# Designing a minibinder for a Shewanella cytochrome c3 family protein

The target is a cytochrome c3 family protein from Shewanella, possibly just one domain of it. The binding site spans short helices and loops, mixing nonpolar side chains with polar and charged ones.

Target sequence: MMKYLKIRYLLLTFAIVLFSNGAAAAELGKTHKNAGIGCADCHGNRKPSEAAPMFACIQCHDTKKLADTTKDIEPTNPHQNRHNGTETNCNTCHHQHKPSENACIGCHERWEFKKLP

Starting binder, 89 residues: MKKLEKKIIEDYLPKSMSKKSRKWFLKLLIRYYLNQKGYHFGTPEYKKKEKEQKEKILLILLKFLKKYANKNLPQEEIFNKWRKYVEQQ

Predicted starting complex, target first:
Amino acid sequence: MMKYLKIRYLLLTFAIVLFSNGAAAAELGKTHKNAGIGCADCHGNRKPSEAAPMFACIQCHDTKKLADTTKDIEPTNPHQNRHNGTETNCNTCHHQHKPSENACIGCHERWEFKKLP
Amino acid sequence: MKKLEKKIIEDYLPKSMSKKSRKWFLKLLIRYYLNQKGYHFGTPEYKKKEKEQKEKILLILLKFLKKYANKNLPQEEIFNKWRKYVEQQ
Repeated sequence: MMKYLKIRYLLLTFAIVLFSNGAAAAELGKTHKNAGIGCADCHGNRKPSEAAPMFACIQCHDTKKLADTTKDIEPTNPHQNRHNGTETNCNTCHHQHKPSENACIGCHERWEFKKLP
Repeated sequence: MKKLEKKIIEDYLPKSMSKKSRKWFLKLLIRYYLNQKGYHFGTPEYKKKEKEQKEKILLILLKFLKKYANKNLPQEEIFNKWRKYVEQQ
């Protein structure tokens, strides 16, 4: 009984560690939650099924300052472009509840970015 | 301070927004101002600075919002005009 229980506990702890190591790269929603930012800070009084408005991101992430911070990223500045200047919708690439995605690559085949939080 | 905050919420934000949404939107305007001054929401420094400067920020907001009262502009447009106003301060 004691040996069997210890073996089950070890297997459960080992499985938890494996899932933690294989979990999706930190979703931005988890990062924000760990920083003390709640659901209403993005969604306001909107339904959870509705996307948060872009200005809810900008309250903390100014687009002009962000573009300046990333101006030297190769192959191109991801936060400044000829389509929208500095005002491309954040949700085009960045997601709170699923992995972020490179929306540029579909037209710009060589625009790979090492970091996409 | 409570009177000024209530005045802004009731009289100077779009009536198309619910009162809850106007309260939320006012919080976002304050957070943007402080973020541009180097005080980031979610930090202890932000909480302290917000307490110290809330009345000052509300007076700045009142001056700004008086330009757009009764125009019923969309939230995004008001926020973008606020961004430009803060940049000039």

The target's F55 and I58 form a hydrophobic patch beside Q59, with charges at D41, R46, D62, K64 and E87. The binder meets this surface mainly with helices 2 and 4. All structures and binding effects described here are computed predictions, not measurements.

Each trial mutates the reference, meaning the best design so far, and is compared with it. Mutations always refer to binder residues.

## Trial 1: K20Q/F79M

With K20Q/F79M, predicted affinity is much lower. In the reference, K20 on helix 2 touches the target's N45 and hydrogen-bonds to it through the backbone, while F79 on helix 4 rests against target F55 and I58. Flexible methionine may replace that flat ring poorly, but the variant has no reliable pose to test the idea.

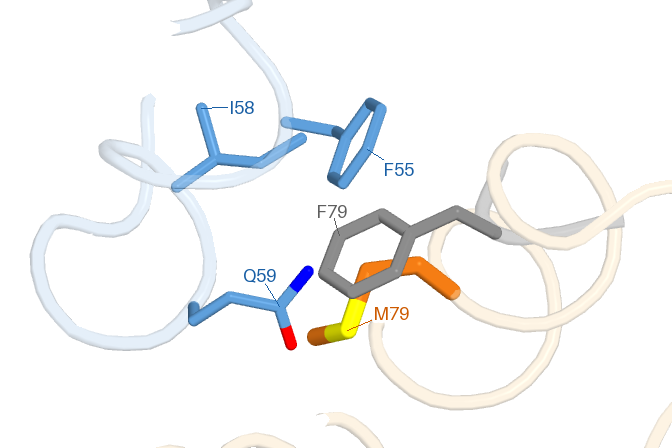
F79M near target F55, I58 and Q59, with the old side chain gray, the new one orange and target residues blue. These views use one predicted model apiece and draw its polar contacts as dashes; the description keeps to bonds found in a majority of the models.

## Trial 2: E76R/R83F

The E76R/R83F variant ranks far lower. On helix 4, E76 originally touches target F55. R83 lies against target I58, hydrogen-bonds to T63 and forms salt bridges with the target's D62 and E87. Phenylalanine cannot supply those polar bonds, a plausible cost, although the charge reversal at 76 may also matter. The binder's placement becomes uncertain.

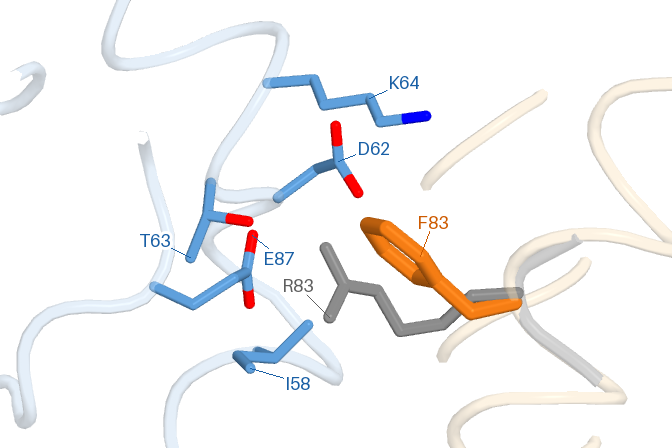
R83F, laid onto the reference pose, with target I58, D62, T63, K64 and E87.

## Trial 3: R31Q/F79R

R31Q/F79R has a strongly negative predicted effect. R31 on helix 2 normally pairs with target D41 and hydrogen-bonds to Q59. Glutamine removes the charge needed for that salt bridge, while arginine at 79 brings a charge to the hydrophobic patch. Either could hurt, and no dependable pose emerges.

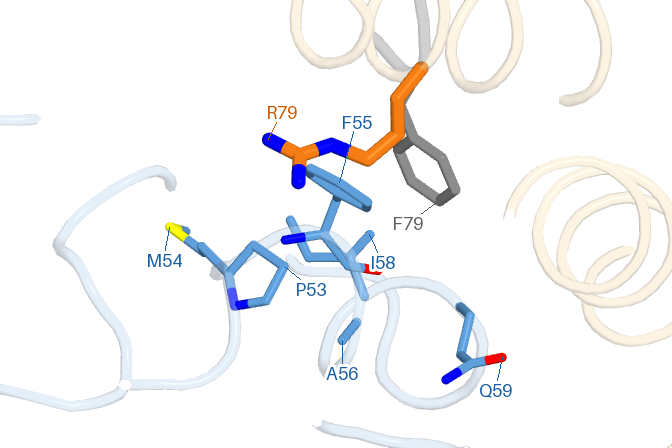
F79R, superimposed on the reference pose, near target F55, I58 and Q59.

## Trial 4: K20L/S21P

Predicted binding is reduced by K20L/S21P. Both helix 2 positions originally hydrogen-bond to target N45. Leucine now only grazes that residue, and proline, which has no hydrogen-bond donor, merely leans on it. Binder L28 also loses touch with target A56. The asparagine seems to favor polar partners.

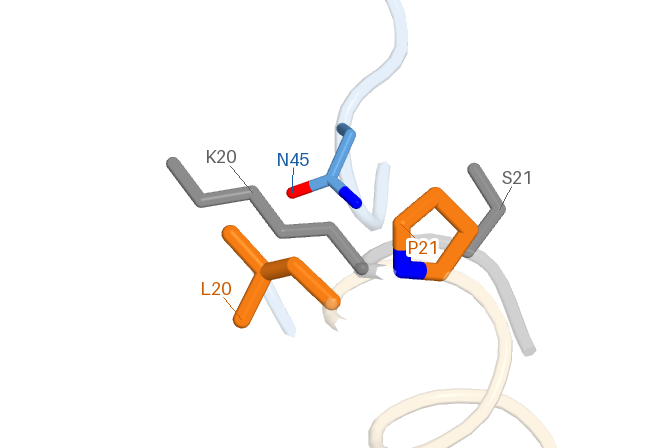
K20L and S21P beside target N45.

## Trial 5: L28V/F79R

By the model, L28V/F79R is far less likely to bind. The reference's L28, on helix 2, contacts target F55, A56 and Q59, and valine shortens its reach. The variant cannot be placed with confidence. F79R is shared with trial 3, which casts suspicion on the arginine without isolating it.

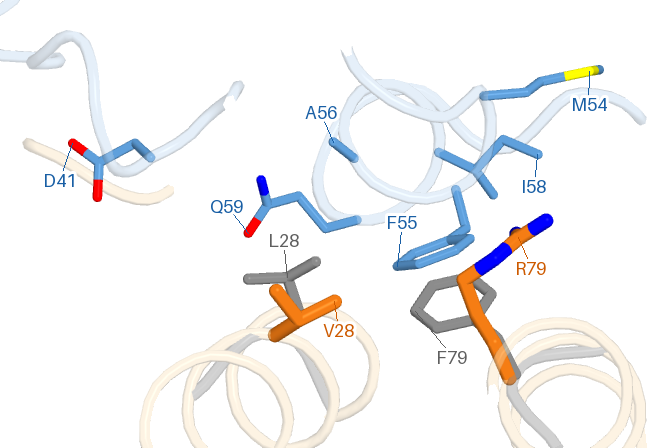
L28V and F79R, laid onto the reference pose, near target F55, A56, I58 and Q59.

## Trial 6: N35S/Q75F

N35S/Q75F ranks well below the reference. N35 on helix 2 hydrogen-bonds to the backbone of target C60, while Q75 on helix 4 bonds to target R46 and touches F55. Serine may be too short for the first bond, and phenylalanine cannot make the second. With no trustworthy pose, this remains an inference.

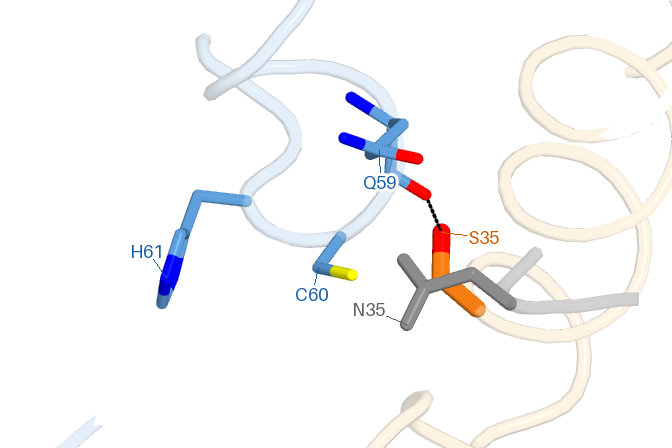
N35S near target Q59, C60 and H61.

## Trial 7: S21D/Q36I

With S21D/Q36I, predicted affinity is higher. Aspartate keeps serine's hydrogen bond to target N45 and also fits snugly against it. Further along helix 2, isoleucine preserves glutamine's contact with target D62 and its backbone bond to K65, a bond that needs no particular side chain. Binder R31 loses its bond to target Q59.

The closer fit at N45 may help, but the contacts change little and neither mutation can take sole credit. This design becomes the reference.

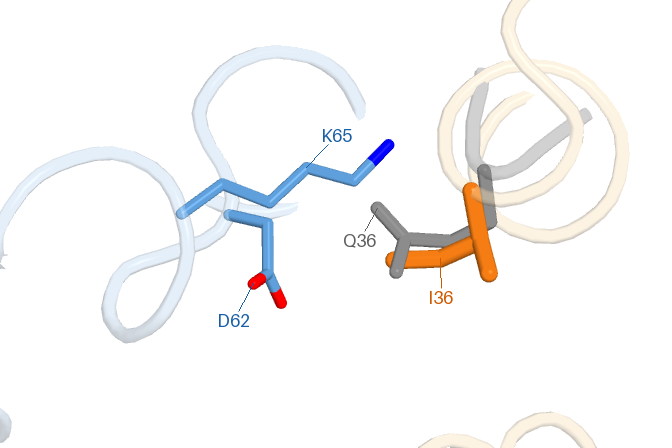
Q36I beside target D62 and K65.

## Trial 8: L28F/F79H

Predicted binding is sharply reduced for L28F/F79H. Both positions face target F55 in the reference. A larger ring at 28 may crowd the patch, while histidine at 79 offers a smaller, more polar surface. The model finds no convincing arrangement to distinguish these explanations.

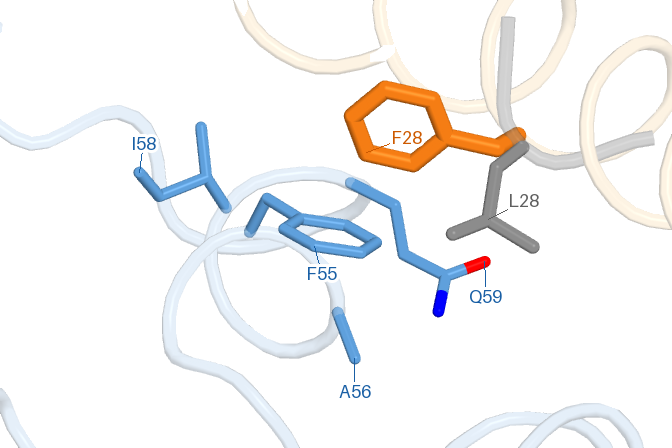
L28F near target F55, A56, I58 and Q59.

## Trial 9: K20Q/R83K

K20Q/R83K ranks lower. Glutamine still touches and hydrogen-bonds to target N45. Lysine at 83 keeps the contacts with target I58 and D62, but loses those with T63 and E87 and sits near the target's positive K64. Charge alone seems insufficient here: arginine's broad guanidinium group can engage several partners at once.

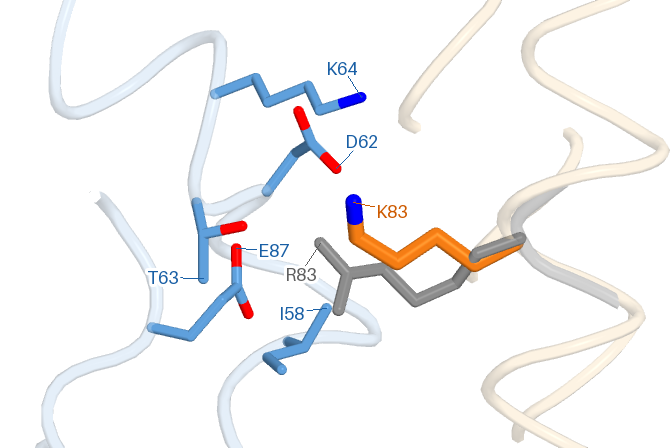
R83K among target I58, D62, T63, K64 and E87.

## Trial 10: L28V/F41V

The predicted effect of L28V/F41V is positive. V28 gives up target A56 but stays against F55 and Q59. In a binder loop, V41 retains phenylalanine's contact with target I37 and adds C60. Binder F79 now also touches target Q59.

The smaller side chains may let the surfaces settle together, though their contributions cannot be separated. Since L28V is tolerated here, F79R looks the likelier cause of the loss in trial 5. Both valines are carried into the new reference.

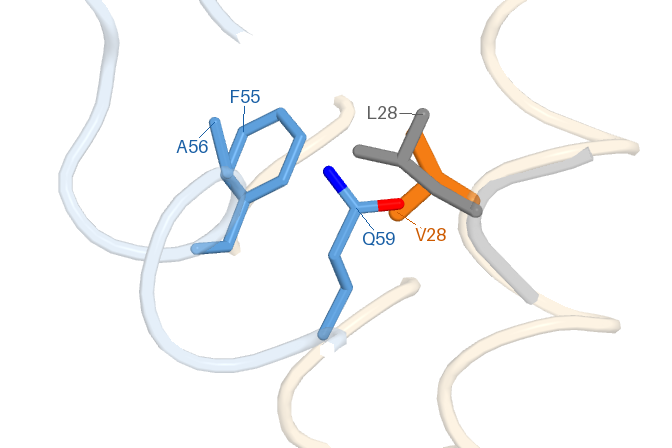
L28V beside target F55, A56 and Q59.

## Trial 11: K20E/R83Y

K20E/R83Y is much less likely to bind, by the model. Glutamate at 20 hardly reaches target N45. Tyrosine at 83 keeps a hydrogen bond to target T63 but loses both salt bridges and the I58 contact. Binder I36 gains a backbone bond to target K65, and binder E87 presses against target K64, apparently too little to compensate.

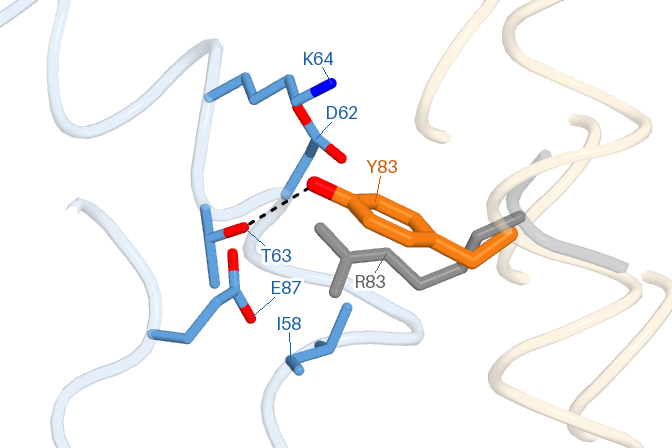
R83Y with target I58, D62, T63, K64 and E87.

## Trial 12: Y32L/F79Y

For Y32L/F79Y, predicted affinity is far lower. Y32 on helix 2 covers target I58, Q59 and D62 and hydrogen-bonds to D62. Leucine keeps only I58 and Q59. Tyrosine at 79 stays on the hydrophobic patch and trades packing against target Q59 for a bond to its backbone.

Binder R31, N35 and I36 also gain contacts. These may not make up for position 32 losing target D62, or the new hydroxyl at 79 may carry its own cost.

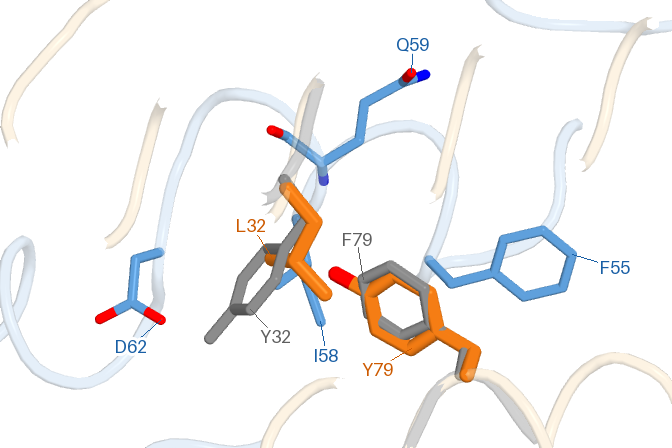
F79Y and Y32L against target F55, I58, Q59 and D62.

## Trial 13: Y32F/Q75G

The ranking drops steeply with Y32F/Q75G. Removing the hydroxyl at 32 again loses target D62. Glycine at 75 forfeits the bond to target R46, scarcely touches F55 and may destabilize helix 4. On that helix, F79 loses target Q59 and R83 loses target I58, although binder D21 gains a bond to the target's N45 backbone. Either mutation could explain the decline.

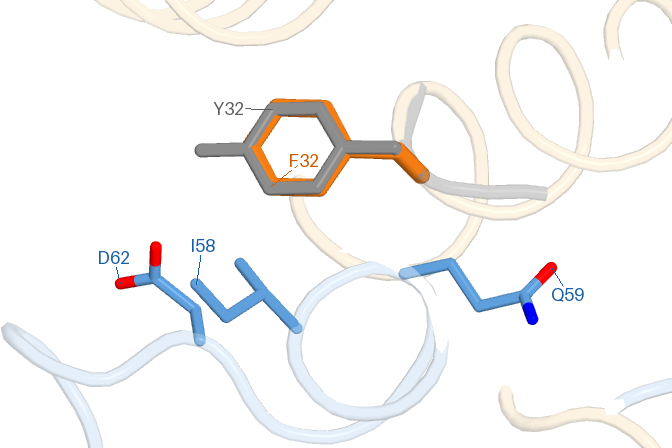
Y32F near target I58, Q59 and D62.

## Trial 14: R31Y/R83N

R31Y/R83N greatly reduces predicted binding. It replaces two arginines with neutral residues, removing the charges that pair with target D41, D62 and E87. The resulting pose is unreliable, but the outcome fits a need for positive partners at these acidic spots.

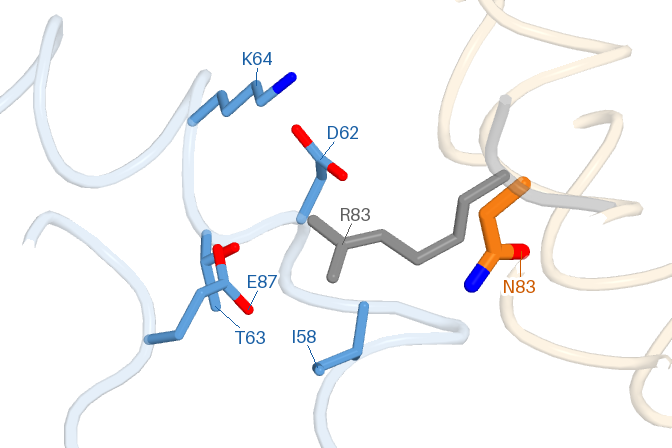
R83N, superimposed on the reference pose, with target I58, D62, T63, K64 and E87.

## Trial 15: K20R/F79L

The predicted effect of K20R/F79L is strongly negative. Arginine touches target N45 without the former backbone bond, and leucine keeps target F55 and I58 but loses Q59.

The changes spread along helix 2. Binder D21 swaps its bond to target N45 for a salt bridge with R46. Binder W24 loses its bond to the target's A40 backbone and meets C42 and H43, while binder I36 leaves target D62. Even conservative mutations can apparently shift the interface.

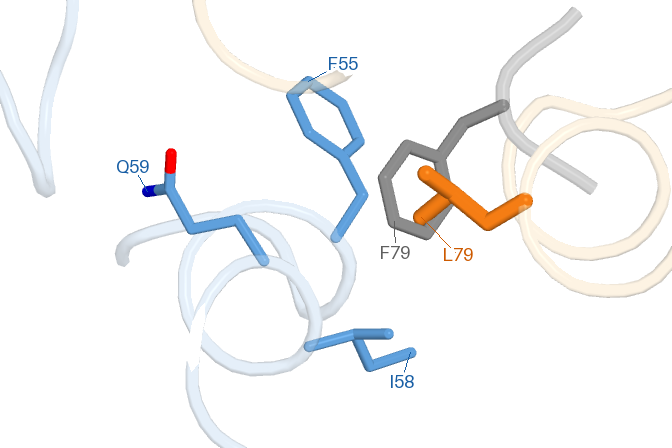
F79L beside target F55, I58 and Q59.

## Trial 16: Y32W/I36V

Y32W/I36V ranks far lower. Tryptophan still covers target I58, Q59 and D62, but the hydrogen bond to D62 disappears. The shorter valine leaves target D62 and only brushes K65, and binder R83 loses its D62 salt bridge. Weakening three contacts with one aspartate probably accounts for the result.

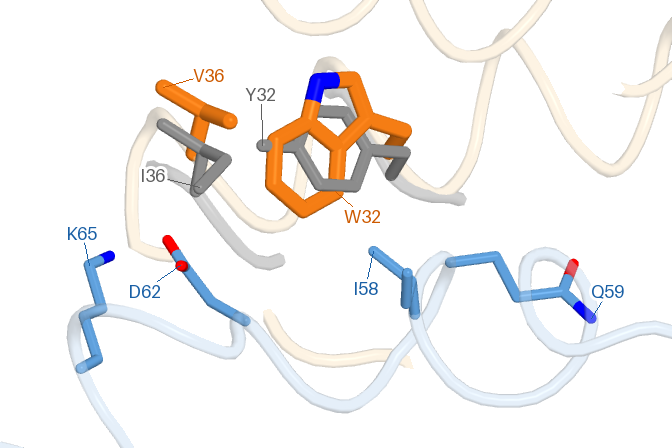
Y32W and I36V near target I58, Q59, D62 and K65.

## What the target wants from a binder

The best design comes from trial 10 and carries S21D/L28V/Q36I/F41V. It ranks far above the start, and its interface is predicted with confidence.

Final sequence: MKKLEKKIIEDYLPKSMSKKDRKWFLKVLIRYYLNIKGYHVGTPEYKKKEKEQKEKILLILLKFLKKYANKNLPQEEIFNKWRKYVEQQ

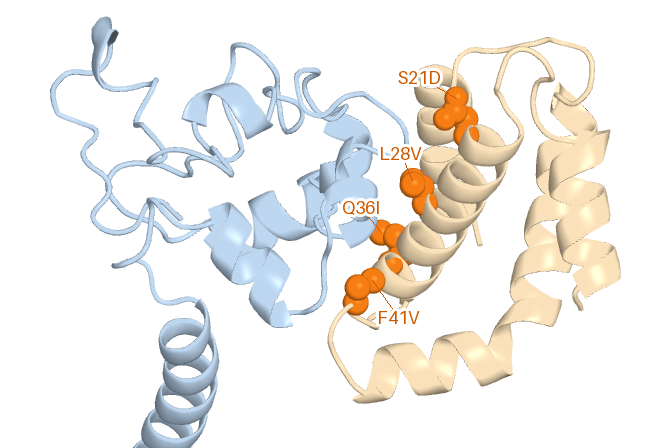
The final complex, with the target pale blue, the binder pale orange and side chains that differ from the start as orange spheres.

Because mutations come in pairs, preferences at single positions are inferences. Over the target's F55 and I58, the predictions favor phenylalanine at binder position 79, supported by W24 and F25, which are never varied. Compact nonpolar residues suit the rest of the packing: valine at 28 and 41, and isoleucine at 36.

Around target D62, they favor tyrosine at binder position 32 for its hydroxyl, and arginine at 83, which also reaches target T63 and E87. The other favored polar pairings, binder first, are R31 with D41, N35 with the C60 backbone, Q75 with R46, and K20 and D21 with N45.

The predictions argue against charged or polar replacements for binder F79, neutralizing R31 or R83, and giving up hydrogen bonds to target N45 or D62. Similar chemistry is no safeguard, since every variant that alters binder K20, Y32, F79 or R83 ranks lower.